Q: How does a nanobody meet a surface where nonpolar strand residues lie among arginines, with aspartates in the nearby loops? That is the problem posed by this site on the bacterial UPF0235 protein CJD35_18490.

The target sequence is: MARPKVSCPPRADILALVDGAGRLPVRVTPNASADAITLATADGILHVRTTATPEGGKANEAVLKLLAAALGQPVSALELLRGSTGRNKIVRVI

The starting nanobody is: EVQLVESGGRLVRTGGSLRLSCAASGFPVSGFNMGWFRQAPGKEREVVAAILRSGGRTWHADFVKGRFTISRDNAKNTVYLQMNSLKPEDTAVYYCAAIVFFSIDGHVEVDYWGQGTQVTVSS

A: It has to cover nonpolar surface while accommodating both kinds of charge. All structures and binding changes here are computed, with no measurement to confirm them. Each step is compared with the template, the best design so far. Numbering runs sequentially along each chain and follows no antibody scheme.

Q: What does Ser103Asp do in the binder's CDR3?

A: It is predicted to be deleterious. Ser103 hydrogen-bonds to target Arg27. Aspartate might seem a natural partner for arginine, but the variant has no reliable modelled pose, so its contacts are unknown.

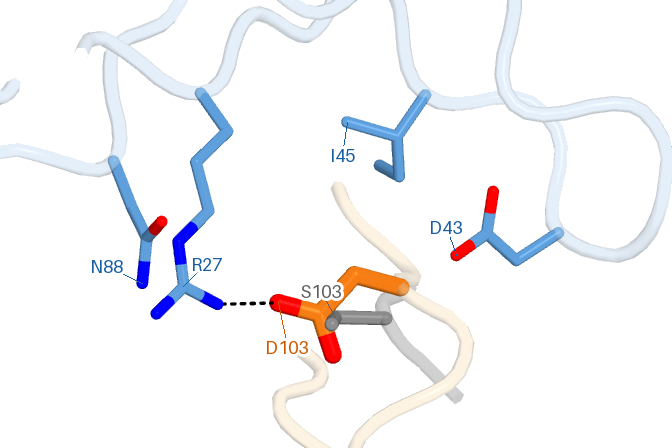
Ser103Asp is shown with the old side chain gray, the new one orange, and target Arg27, Asp43, Ile45 and Asn88 blue. Here and below, any dashes link polar atoms that lie close in one sampled model; some don't hold up in repeat predictions, and the text doesn't count them.

Q: What about Phe101Met with Asp105Ser?

A: The pair is expected to hurt. Binder Phe101 rests against target Pro25, Val26, Ile45, Asn88 and Ile90, while Asp105 forms a salt bridge with target Arg27. The variant cannot be placed confidently, and either mutation could be responsible.

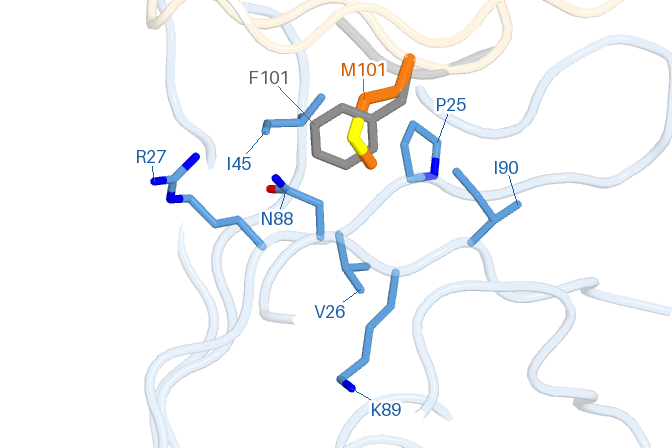
Phe101Met is shown among target Pro25, Val26, Ile45 and Ile90.

Q: And Phe101Val with Glu109Gln?

A: Predicted binding is greatly reduced. The binder gives up both the ring on that largely nonpolar patch and the charge that pairs with target Arg82. No dependable pose shows what replaces them.

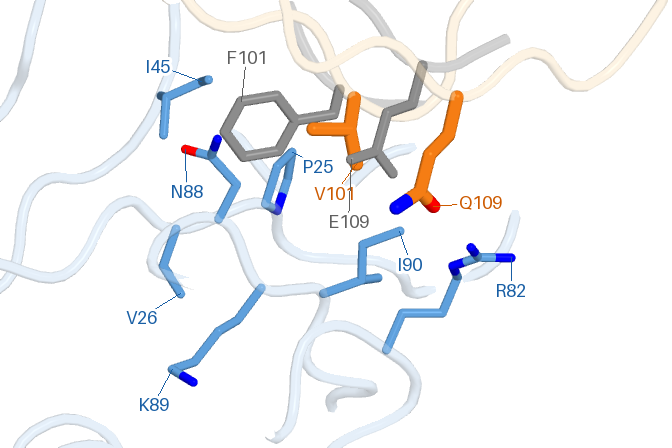
Phe101Val and Glu109Gln appear with target Pro25, Ile45, Arg82 and Ile90.

Q: How does Leu52Tyr fare in CDR2?

A: It is predicted to be strongly deleterious. Leu52 lies against target Asp43. Tyrosine may be too bulky there, though its placement is uncertain.

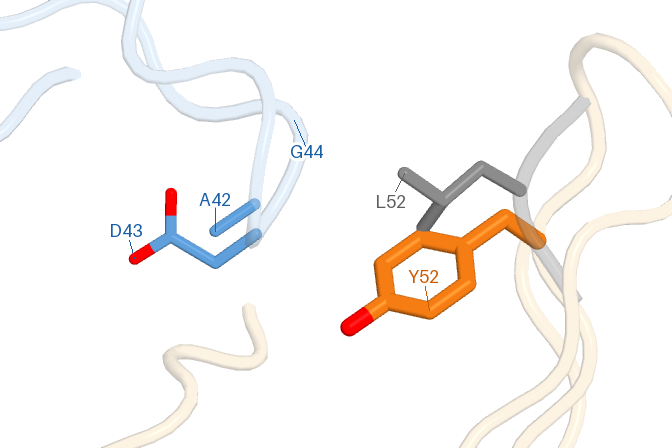
Leu52Tyr is shown beside target Ala42, Asp43 and Gly44.

Q: What happens with Arg53His?

A: Predicted binding is greatly improved, and this becomes the template. Arginine hydrogen-bonds to the backbone of target Ala16 and Val18 and contacts Asp19. Histidine instead bonds to the backbone of target Leu17 and nestles against Leu17 and Asp19, while binder Ser54 gains a hydrogen bond to the backbone of target Ala16. The compact ring probably fits this helix end better.

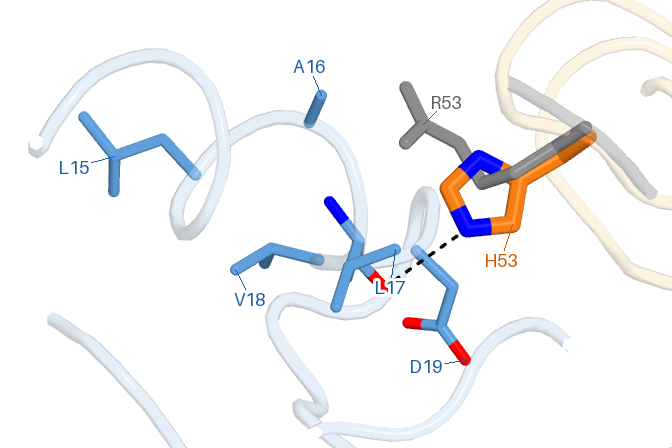
Arg53His appears with target Ala16, Leu17, Val18 and Asp19.

Q: And Gly55Arg together with Val100Ala?

A: They are expected to help, and both enter the template. Gly55 has no stable contact, whereas arginine grazes target Asp13. Val100 sits against target Arg23 and Ile90, whereas alanine only brushes those and Arg82. Binder Phe101 also loses contact with target Val26, and binder His107 its hydrogen bond to target Asn88. These contacts do not explain the gain, and neither mutation can be credited alone.

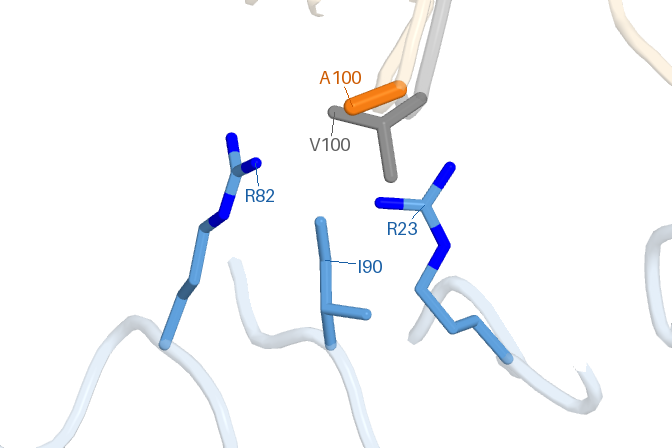
Val100Ala is shown with target Arg23, Arg82 and Ile90.

Q: What does Leu52Ala do?

A: It is expected to hurt badly. Alanine loses leucine's steady contact with target Asp43, presumably because it is too short. Binder Phe101 gains contact with target Lys89, but a template salt bridge between binder Asp105 and target Arg87 disappears.

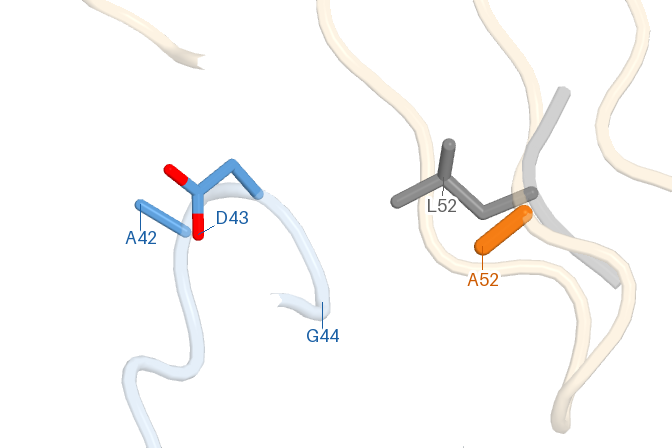
Leu52Ala appears beside target Ala42, Asp43 and Gly44.

Q: And Leu52Trp?

A: Predicted binding is sharply reduced. Tryptophan keeps contact with target Asp43 and adds a hydrogen bond to its backbone, yet the same bridge to target Arg87 is lost. With alanine and both aromatics disfavored, leucine's size and shape seem to matter.

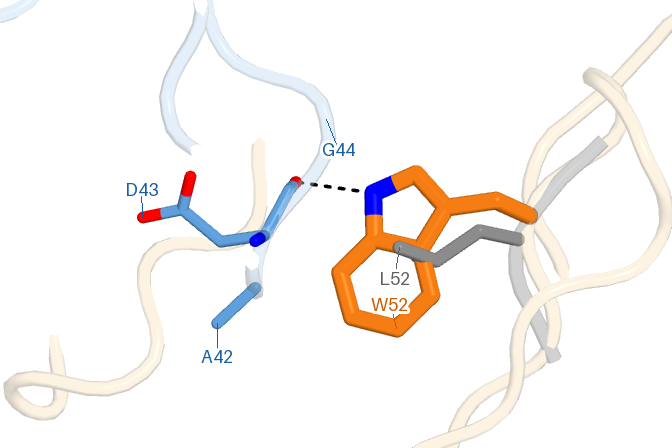
Leu52Trp is shown with target Ala42, Asp43 and Gly44.

Q: What about Gly31Phe in CDR1, with Phe101Val?

A: This step is predicted to be strongly deleterious, and it yields no trustworthy pose. Gly31 makes a backbone-to-backbone hydrogen bond with target Gly20. A large side chain might obstruct that approach, and valine might underfill the nonpolar patch, but the effects cannot be separated.

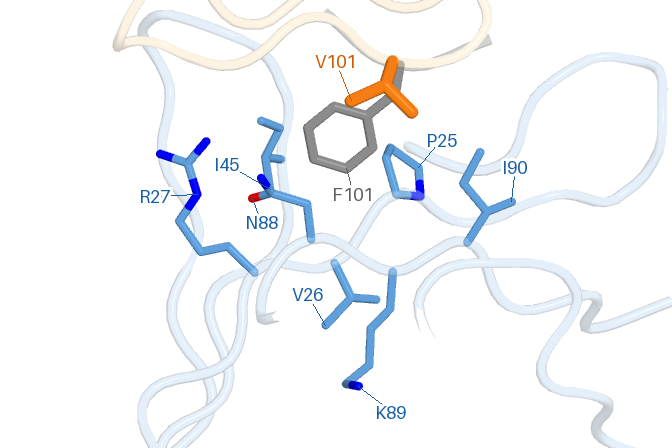
Phe101Val, laid onto the template's pose, appears with target Pro25, Ile45 and Ile90.

Q: How do Phe32Tyr and Ser103Tyr fare?

A: Together they are expected to hurt greatly. Phe32 lies along target Asp19, Gly20 and Ala21, and Ser103 bonds to target Arg27. Both side chains grow, so crowding is plausible, although the new arrangement is unresolved.

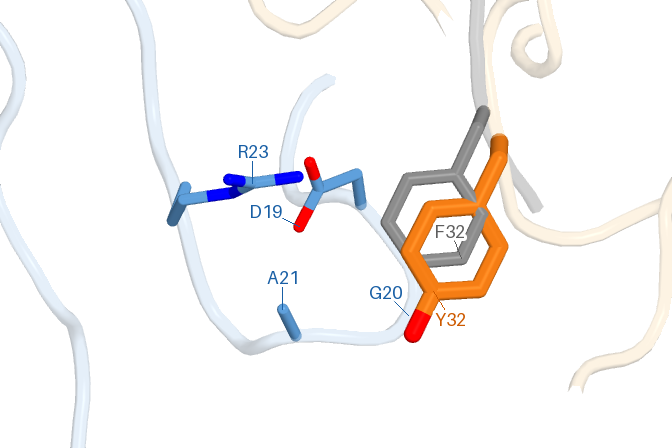
Phe32Tyr is shown with target Asp19, Gly20, Ala21 and Arg23.

Q: What does Phe101Met do alone?

A: Predicted binding is reduced. Methionine retains the contacts with target Pro25, Ile45, Asn88 and Ile90 and even adds Val26. A flat, rigid ring probably fills this patch better than a flexible chain touching the same residues.

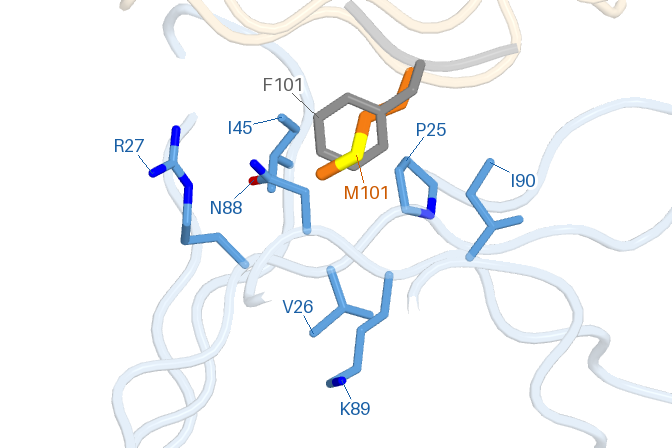
Phe101Met appears among target Pro25, Val26, Ile45, Asn88 and Ile90.

Q: And Ala100Lys with Phe101His?

A: The combination is predicted to be highly deleterious. Lysine brings positive charge where alanine skims target Arg23 and Arg82, and histidine brings polarity to the nonpolar patch. Either could be costly, but without a reliable pose both remain inferences.

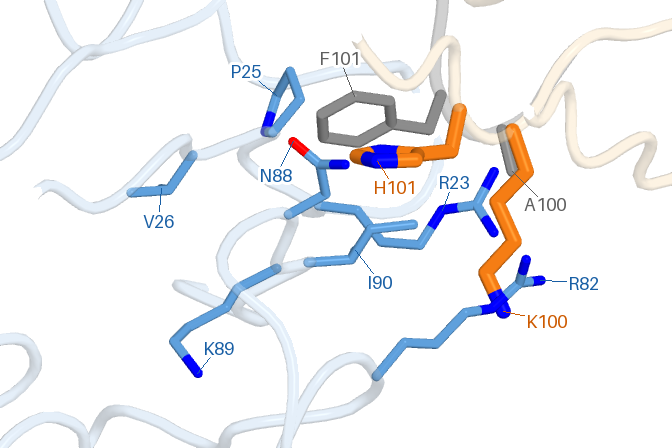
Ala100Lys and Phe101His, laid onto the template's pose, appear with target Arg23, Pro25, Arg82 and Ile90.

Q: What follows from Ser103Ile with Asp111Pro?

A: Predicted binding is greatly reduced, with no convincing placement. Isoleucine lacks the hydroxyl that bonds to target Arg27. Proline cannot keep Asp111's salt bridges to target Arg23 and Arg82, and might also distort the binder's loop.

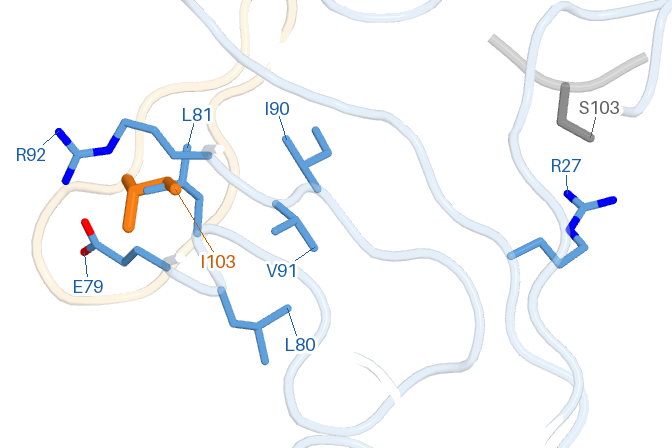
Ser103Ile, laid onto the template's pose, is shown with target residues including Arg27 and Ile90.

Q: What about Ile104Ser?

A: It is predicted to be beneficial and joins the template. Isoleucine leans on target Asp43 and bonds to it through the binder's backbone. Serine keeps that bond and adds one from its hydroxyl, which plausibly suits a carboxylate better than hydrocarbon does. Binder Phe101 also regains contact with target Val26.

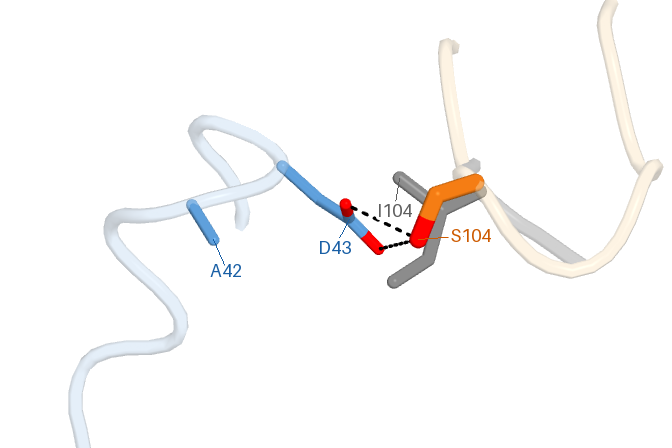
Ile104Ser is shown beside target Ala42 and Asp43.

Q: And Ser104Arg?

A: That is expected to hurt. Arginine keeps the backbone bond, trades serine's hydroxyl bond for a salt bridge to target Asp43, and lies against target Ala42 and Asp43. However, binder Arg57 loses contact with that alanine, and binder Ser103 loses a hydrogen bond to that aspartate. The long side chain may displace its neighbors.

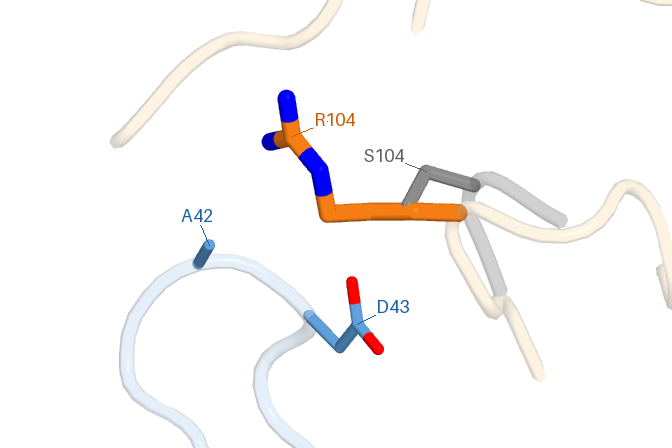
Ser104Arg appears with target Ala42 and Asp43.

Q: How does Val110Ile fare?

A: It is predicted to be about neutral, so the template stays. Either side chain only grazes target Arg82, which probably leaves the extra carbon little to do.

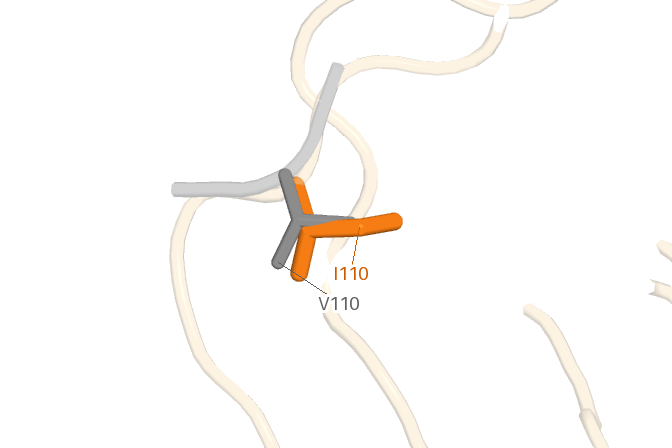
Val110Ile is shown with no target residue close enough to draw.

Q: What about Ser103Arg with Asp111Asn?

A: The pair is expected to hurt severely. Ser103 now bonds to target Arg27 and Asp43, and Asp111 pairs with target Arg23 and Arg82. Adding positive charge and removing negative charge may both suit these arginines poorly, though the variant's pose is undetermined.

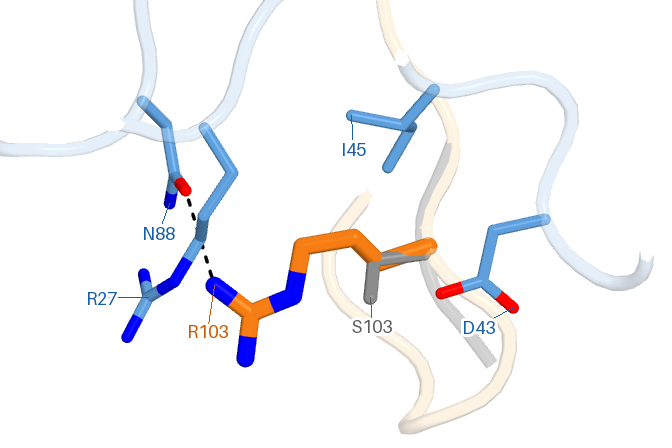
Ser103Arg appears with target Arg27, Asp43, Ile45 and Asn88.

Q: And Ser54Asp?

A: Predicted binding is essentially unchanged, and serine stays. In this template it only lightly touches target Ala16 and Leu17. Aspartate settles against Ala16 while binder Arg57 loses contact with target Ala42, changes that may offset each other.

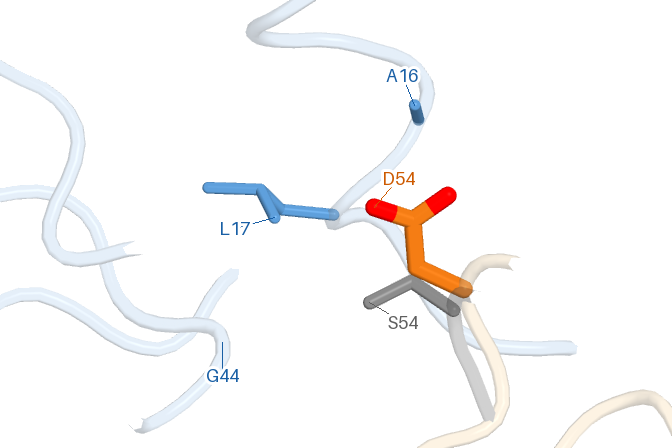
Ser54Asp is shown with target Ala16, Leu17 and Gly44.

Q: Which design is best overall?

A: The one carrying Arg53His, Gly55Arg, Val100Ala and Ile104Ser. Its predicted binding is greatly improved over the start, and its interface is modelled with confidence.

Its sequence is: EVQLVESGGRLVRTGGSLRLSCAASGFPVSGFNMGWFRQAPGKEREVVAAILHSRGRTWHADFVKGRFTISRDNAKNTVYLQMNSLKPEDTAVYYCAAIAFFSSDGHVEVDYWGQGTQVTVSS

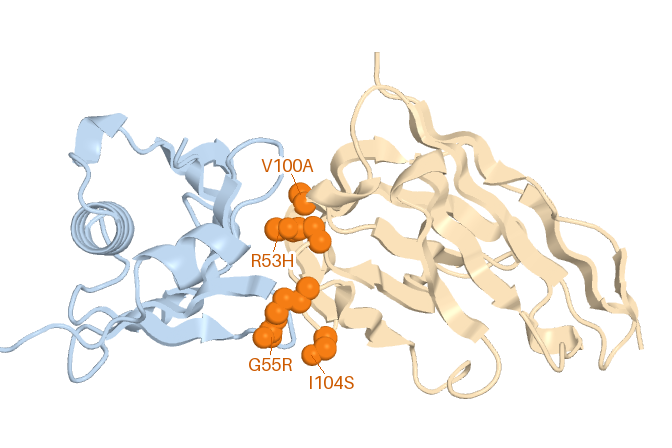
The whole complex shows the target in pale blue and the binder in pale orange, with side chains that differ from the start as orange spheres.

Q: What does this target want from a binder?

A: The predictions favor phenylalanine at binder position 101, on the patch around target Pro25, Ile45 and Ile90, and histidine at 53, against target Leu17 and Asp19. Around target Asp43, they favor a medium-sized leucine at 52 and small hydroxyl side chains at 103 and 104.

The binder also retains Gly31 and Phe32 at the target's Gly20 loop, and Asp105, Glu109 and Asp111 opposite target Arg27, Arg82 and Arg23. These binder positions change only in paired mutations, so their individual worth is less certain. Positions 54 and 110 tolerate the substitutions tried.

The predictions argue against alanine or large aromatics at 52, losing the phenyl ring at 101, and enlarging either serine at 103 or 104, even when the replacement offers an extra hydrogen bond or salt bridge.